Tuning a nanobody against an excisionase-family protein

The target is a DNA binding domain-containing protein of the excisionase family, from Bacteroidales. The nanobody's site combines helical surfaces, a short loop and a stretch near the target's C-terminus.

Target sequence: MTNLFLQGLSLDDLSSTIKSIVADEMKNALTTLTDSLPKDTTPEYLTRKETAEMLGVSLPTLHSYVKKGYLPAHRVGEKTVRFKREDVENALNAVEPIKYRRA

Starting nanobody: QVQLQESGGGLVQAGGSLRLSCAASGSISHPFAWGWYRQAPGKEREFVAAINFLGRTKYADSVKGRFTISRDNAKNTVYLQMNSLKPEDTAVYYCAVREAGSRSFSYWGQGTQVTVSS

Computed backbone of the complex, before any changes:
């Protein structure tokens, strides 16, 4: 077993070791905090499949919701449809007929 | 054009129950959400309960566990079952609806009086 005594360490070596330990602990803490927050890297736009999974409905039902105007759909090109995450989350969470607006 | 009419209000003793109904006249093509609000004399109108097209519900803390919102899409009607009523629930109750595709457009009913005596 390698001897782990501080004997023979320079102040620079100790400082470098402490910095490495602090950096590792900060990285771990940041990772934990990031996992507990809404991800900034989550897509602002969702596919049809992702949207249907979030709402808990079938793709034909999602299509019906779009036709009825329950959710805005954003066409990208001729064949691609996307949904804003905000709109999908609002359908799940913002149930009031009259929306609150911040002053 | 859409008109909303509330019914089922009245006088009831504390601890009692009432069921409010709100029926739409005219055609609401695709209601996004229905809600109940109330206004006591001298106070601002406050949110009570809502239900959206997914069936998701929300309640004010003051009524949670006592009031239940439901809807009948076939009849374009929303209901508010009010149990364990308290004098503090005394107010005019208003129904509101928002159509799909409208971000800020809502319809209001005329209101129905609910009075809870001690």
């Amino acid at each position: 077993m390698t001897n782990l005594f501080l004997q023979g360490l320079s102040l620079d070596d100790l400082s470098s070791t402490i910095k490495s330990i602090v950096a590792d602990e900060m990285k771990n803490a940041l990772t934990t905090l990031t996992d507990s927050l809404p991800k900034d890297t989550t897509p602002e736009y969702l596919t049809r499949k992702e949207t249907a999974e979030m709402l808990g409905v079938s793709l034909p039902t999602l299509h019906s919701y779009v036709k009825k105007g329950y959710l805005p759909a954003h066409r990208v090109g001729e064949k691609t449809v996307r949904f804003k995450r905000e709109d999908v989350e609002n359908a799940l969470n913002a149930v009031e007929p009259i929306k609150y607006r911040r002053a | 054009q859409v008109q909303l009419q509330e019914s089922g209000g009245g006088l009831v003793q504390a601890g009692g129950s009432l069921r409010l109904s709100c029926a739409a006249s005219g055609s609401i093509s695709h209601p996004f959400a229905w809600g109940w609000y109330r206004q006591a004399p001298g106070k601002e109108r406050e949110f009570v309960a809502a239900i959206n097209f997914l069936g998701r519900t929300k309640y004010a803390d003051s009524v949670k566990g006592r009031f239940t919102i439901s809807r009948d899409n076939a009849k374009n009607t929303v209901y508010l079952q009010m149990n364990s009523l308290k004098p503090e629930d005394t107010a005019v109750y208003y129904c509101a609806v928002r159509e799909a595709g409208s971000r800020s457009f809502s319809y209001w009913g005329q209101g129905t009086q609910v009075t809870v005596s001690s």

All structures and binding effects here are model predictions, and experiments might show something different. Residues are numbered sequentially along each chain, with no antibody numbering scheme.

At the start, the nanobody's CDR2 rests against target Tyr65, Ala91 and Leu92, while CDR1 and CDR3 meet target Tyr70 and Pro97. Each round mutates the best design so far, called the template.

Round 1 tries S104Y in CDR3, where the serine has no steady contact with the target. The mutation is predicted to diminish binding. Tyrosine finds no partner either, while nanobody Arg98 and Trp108 lose their packing on target Pro97 and Ile98, respectively, suggesting an indirect disturbance.

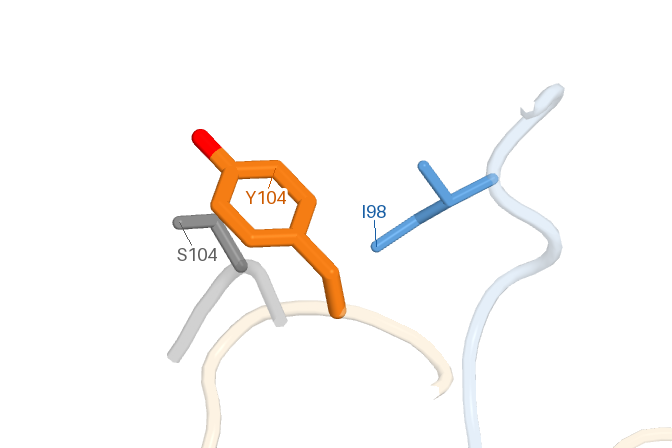
S104Y near target Ile98, with the old side chain gray, the new one orange and target residues blue. The close-ups each come from a single predicted structure, whose polar contacts are dashed; a bond that most other predictions lack is treated as absent in the text.

Round 2 makes R56Y in CDR2. The arginine lies against target Leu92 and hydrogen-bonds to its backbone. Predicted binding diminishes sharply, and the nanobody can no longer be placed with confidence. A rigid ring may be unable to reproduce the bond made by the long, flexible arginine.

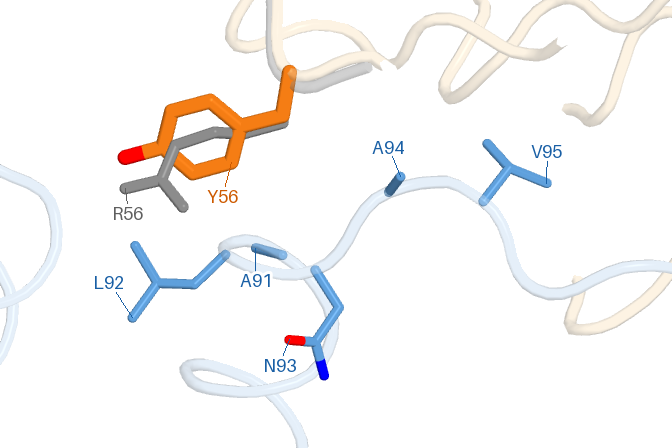
R56Y beside target residues Ala91 through Val95.

In round 3, S106L replaces a CDR3 serine that hydrogen-bonds to the backbone of target Pro97. This is predicted to boost binding, and Leu106 joins the template. It packs against target Pro97 and Ile98, while nanobody Arg98 takes up a bond to the Pro97 backbone. The interface seems to gain hydrophobic contact without leaving that backbone unpaired.

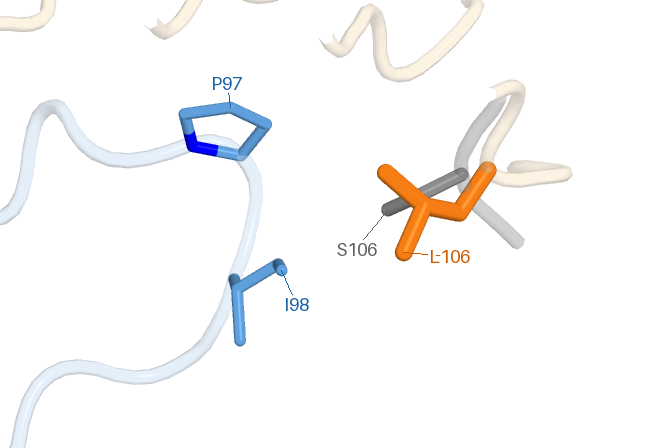
S106L with target Pro97 and Ile98.

Round 4 pairs F53I with A100L. Nanobody Phe53, in CDR2, touches target Tyr65, Tyr70 and Ala91, and Ala100, in CDR3, sits against target Gly69 and Tyr70. Together the mutations are predicted to diminish binding greatly. No reliable pose emerges. Lost aromatic packing or crowding at the target loop could be responsible.

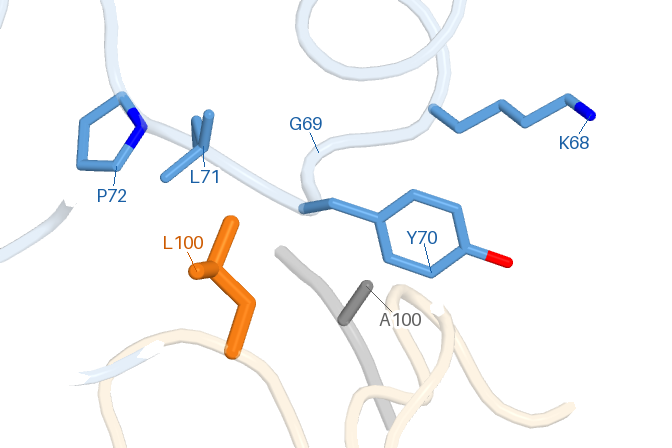
A100L laid onto the template's pose, with target residues Lys68 through Pro72.

Round 5 tests R98F in CDR3, where the arginine packs against target Pro97 and bonds to its backbone. Modelled binding diminishes steeply, leaving the pose uncertain. A broad, stiff ring may fit poorly in a space occupied by a flexible chain.

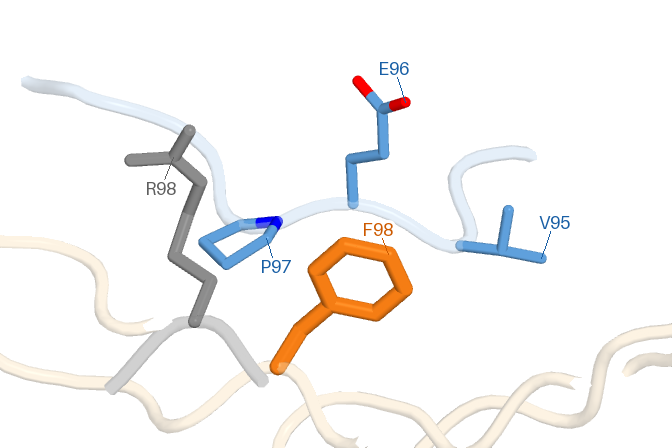
R98F with target Val95, Glu96 and Pro97.

Round 6 brings S104Y to the template carrying Leu106, with the serine still lacking a stable target contact. The change is predicted to diminish binding. Tyrosine makes no lasting contact either, so the contacts do not explain the loss.

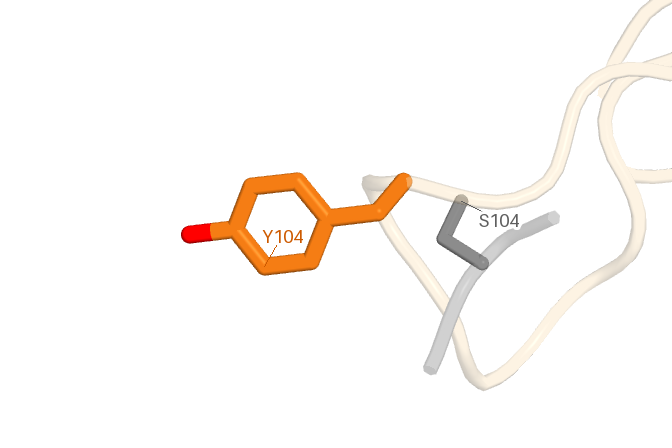
S104Y with the template laid onto the new pose and no target residue close enough to draw.

In round 7, V97Y alters a CDR3 valine that only grazes target Pro97. Predicted binding diminishes. The tyrosine also just brushes that proline, so any cost may come from accommodating the ring within the nanobody.

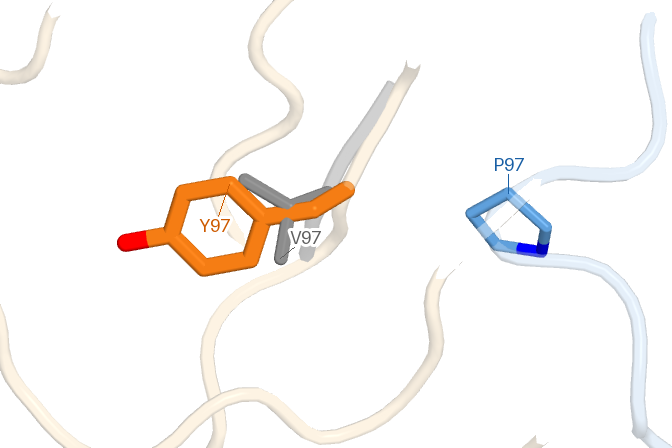
V97Y near target Pro97.

Round 8 combines R56Q and L106P, replacing the arginine bonded to target Leu92 and the leucine covering target Pro97 and Ile98. The pair is predicted to diminish binding severely, and gives no dependable pose. Glutamine may be too short, or proline may distort CDR3, but the effects cannot be separated.

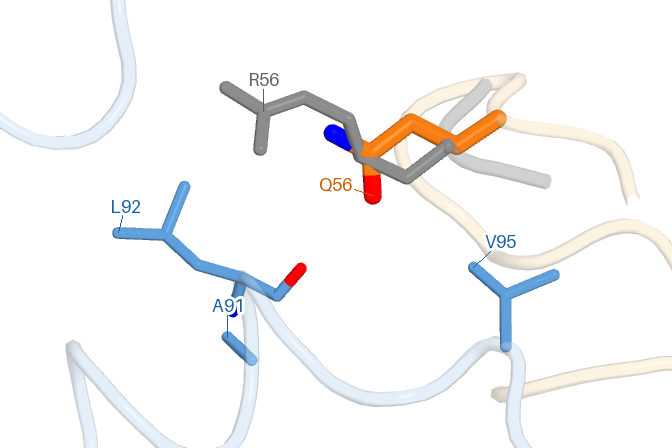
R56Q with target Ala91, Leu92 and Val95.

Round 9 applies R56Y to the current template, whose arginine still touches and bonds to target Leu92. Computed binding diminishes sharply. This time there is a pose to inspect: tyrosine keeps the packing but loses the hydrogen bond. A new bond from nanobody Tyr37 to the backbone of target Ile98 apparently cannot compensate.

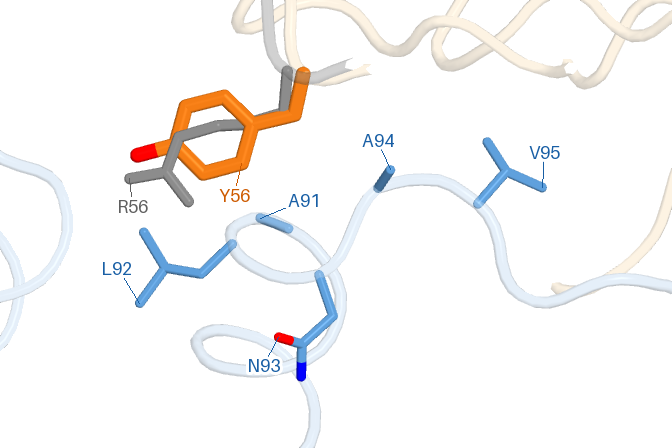
R56Y alongside the target stretch from Ala91 to Val95.

Round 10 introduces G35Q in CDR1, where glycine scarcely reaches target Pro97. The mutation is predicted to diminish binding. Glutamine meets target Ile98, but the pose shifts. Although other contacts form, nanobody Ala33, Tyr37 and Phe47 lose their packing on target Pro97, Ile98 and Glu96, respectively. The original fit probably leaves little room here.

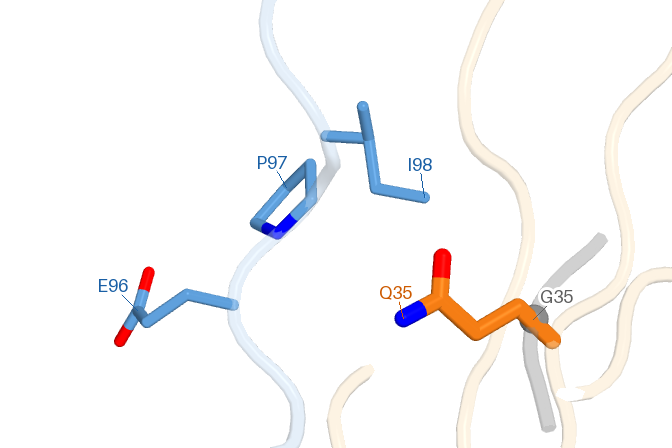
G35Q with target Glu96, Pro97 and Ile98.

Round 11 makes N52Y in CDR2. The asparagine bonds to the backbone of target Ala91 and touches target Val95. Predicted binding diminishes greatly, with no convincing placement of the nanobody. Tyrosine is likely too large to stand in for a short amide so near the target backbone.

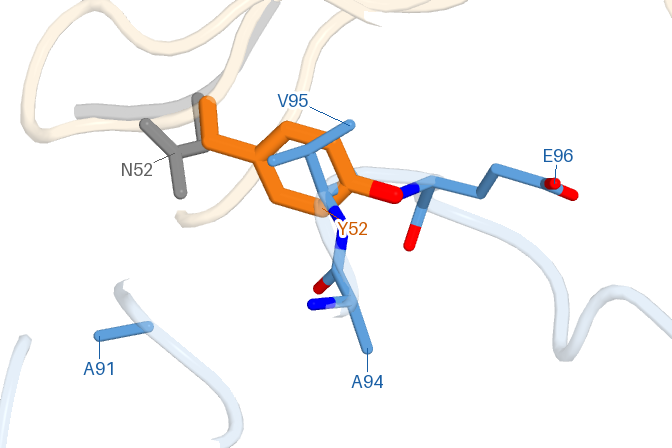
N52Y laid onto the template's pose, with target Ala91, Ala94, Val95 and Glu96.

Round 12 joins A50L with R103P. Ala50, in CDR2, contacts target Val95 and Glu96, while Arg103, in CDR3, has no steady target partner. The combination is predicted to boost binding, and both mutations enter the template. Nanobody Leu50 packs against target Ala94 and Glu96, and nanobody Leu54 now reaches target Leu55. Nanobody Asn52 and Lys58 leave target Val95, and Lys58 loses its salt bridge to target Glu96. Leucine may fill the interface better, or the proline, which makes no steady contact, may stiffen CDR3. Neither can be credited alone.

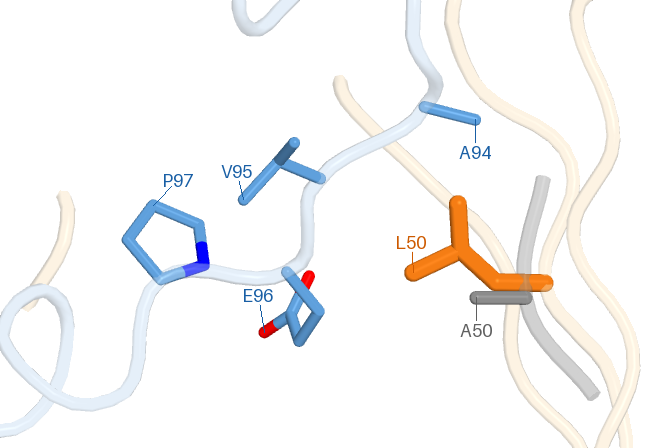
A50L with target residues Ala94 through Pro97.

Round 13 tries F53W and R56L, changing the ring that meets target Tyr65, Tyr70 and Ala91 and the arginine at target Leu92. Modelled binding diminishes drastically, and the pose becomes unreliable. Leucine's side chain cannot hydrogen-bond and tryptophan may be oversized, so either could contribute.

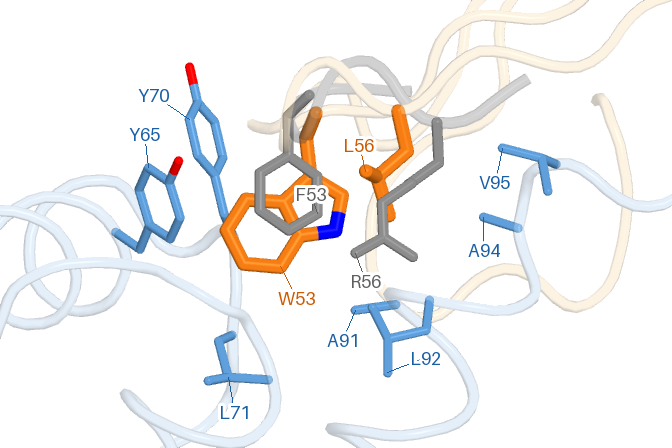
F53W and R56L with target residues including Tyr65, Tyr70, Ala91 and Leu92.

In round 14, K58F replaces a CDR2 lysine that now rests on target Ala94. It is predicted to diminish binding strongly. The ring touches target Asn93, Ala94 and Val95, while nanobody Leu50 loses target Glu96. Wider contact does not help, perhaps because a positive charge near that glutamate matters even without a salt bridge.

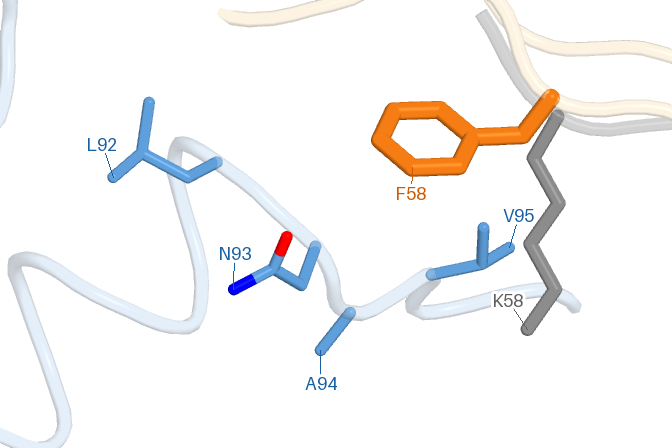
K58F with target residues Leu92 through Val95.

Round 15 returns to S104Y, with the serine now just brushing target Arg102. Predicted binding is essentially unchanged, and the template keeps serine. Tyrosine only skims target Arg101, and nanobody Arg45 comes near the like-charged target Arg102. The ring still seems to find no useful surface.

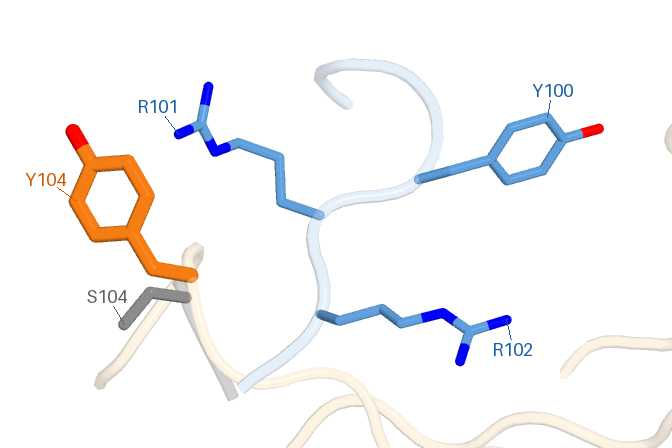
S104Y with target Tyr100, Arg101 and Arg102.

Round 16 tests G101R in CDR3, where the glycine shares a backbone-to-backbone hydrogen bond with target Gly69. Computed binding holds about level, so glycine stays. The arginine bonds to the backbone of target Lys67 instead, nanobody Arg45 gains target Ala103, and nanobody Leu50 loses target Glu96. These changes may roughly cancel.

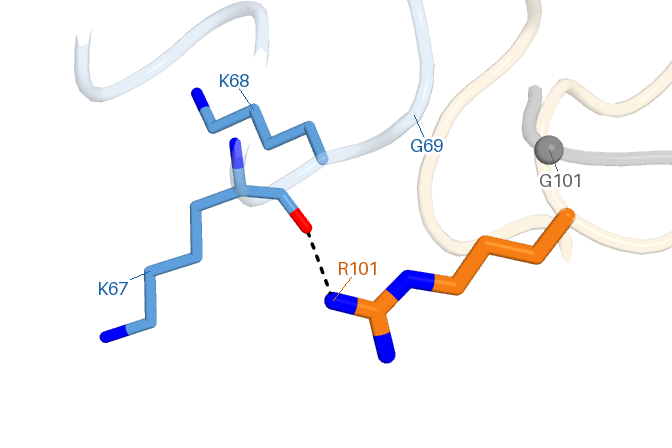
G101R with target Lys67, Lys68 and Gly69.

Round 17 makes L50Q and L54M in CDR2. Leu50 touches target Ala94 and Glu96, and Leu54 nestles among target Leu55, Tyr65, Ala91 and Leu92. The pair is predicted to diminish binding heavily. The pose shifts, with the glutamine moving to target Val95 and the methionine losing target Leu92. Added polarity at one position or altered shape at the other may unseat the loop.

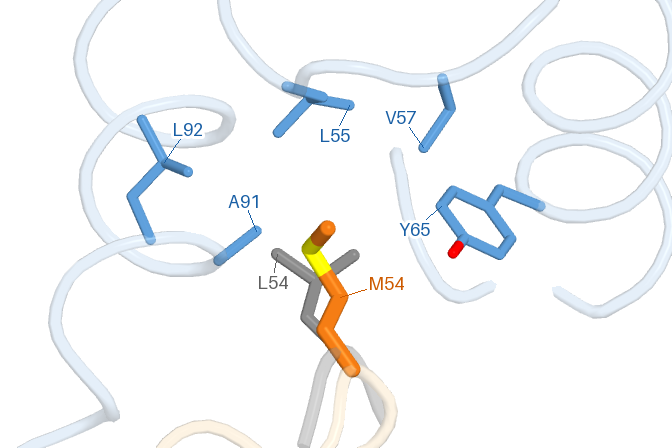
L54M with target Leu55, Val57, Tyr65, Ala91 and Leu92.

Round 18 places R56Y on the template carrying Leu50 and Pro103, where arginine retains its packing and bond at target Leu92. Predicted binding diminishes steeply. Tyrosine again packs without bonding, and nanobody Leu50 and Leu54 lose target Glu96 and Leu55, respectively. The arginine's bond probably helps seat CDR2 as a whole.

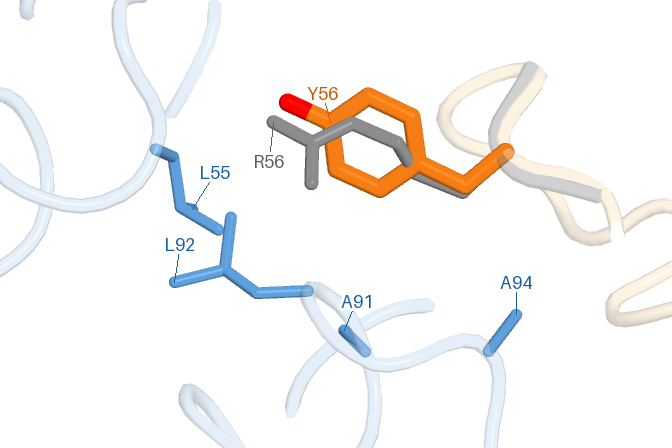
R56Y with target Leu55, Ala91, Leu92 and Ala94.

Round 19 tries R98M in CDR3, where the arginine by now has no steady target contact. The mutation is predicted to boost binding and is kept. Methionine packs against target Pro97, Ile98 and Arg101. That target arginine also gains packing from nanobody Phe32 and hydrogen bonds from nanobody Ser104 and the Gly101 backbone, although nanobody Leu50 loses target Glu96. Removing a positive charge may let target Arg101 approach. Phenylalanine also removed the charge, on an earlier template, so methionine's slim, flexible shape probably matters too.

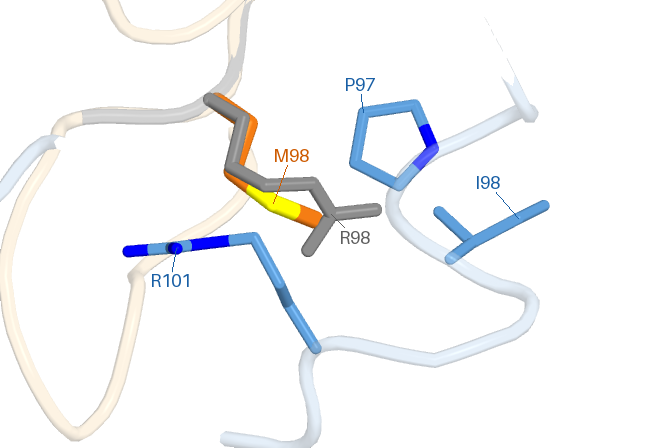
R98M with the earlier template laid onto the new pose, showing target Pro97, Ile98 and Arg101.

The best design carries A50L, R98M, R103P and S106L, which together are predicted to boost binding greatly over the start, with a confidently modelled interface.

Final nanobody: QVQLQESGGGLVQAGGSLRLSCAASGSISHPFAWGWYRQAPGKEREFVALINFLGRTKYADSVKGRFTISRDNAKNTVYLQMNSLKPEDTAVYYCAVMEAGSPSFLYWGQGTQVTVSS

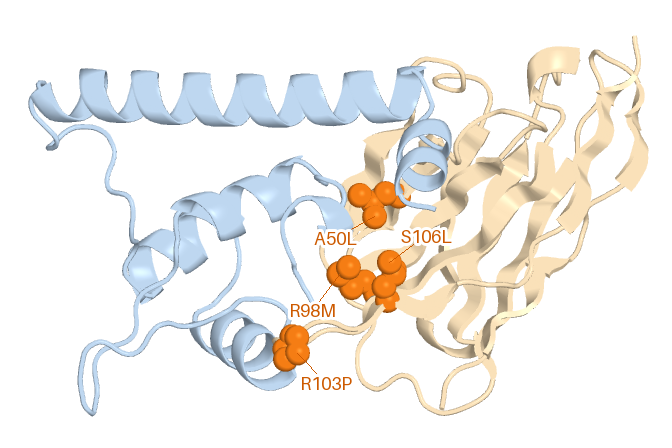
The final complex, with the target pale blue, the nanobody pale orange and the mutated side chains as orange spheres.

Against this target, the predictions favor a CDR2 that combines hydrogen bonds to the target backbone with hydrophobic packing. Nanobody Asn52 and Arg56 supply the bonds, to target Ala91 and Leu92. Nanobody Phe53 meets target Tyr65 and Tyr70, and leucines at nanobody positions 50 and 54 cover neighboring surfaces, although these three positions were only changed in paired mutations. At nanobody position 58, lysine is preferred to phenylalanine.

Around target Pro97 and Ile98, the predictions favor nonpolar, nonaromatic side chains: methionine at nanobody position 98 and leucine at 106. Small CDR3 residues complete the fit, with nanobody Ala100 and Gly101 against the target loop at Gly69, and nanobody Ser104 bonding to target Arg101.

The changes to avoid are losing the CDR2 hydrogen bonds, crowding nanobody position 35 and adding large rings. No aromatic substitution tried here is predicted to boost binding, even when it touches more of the target.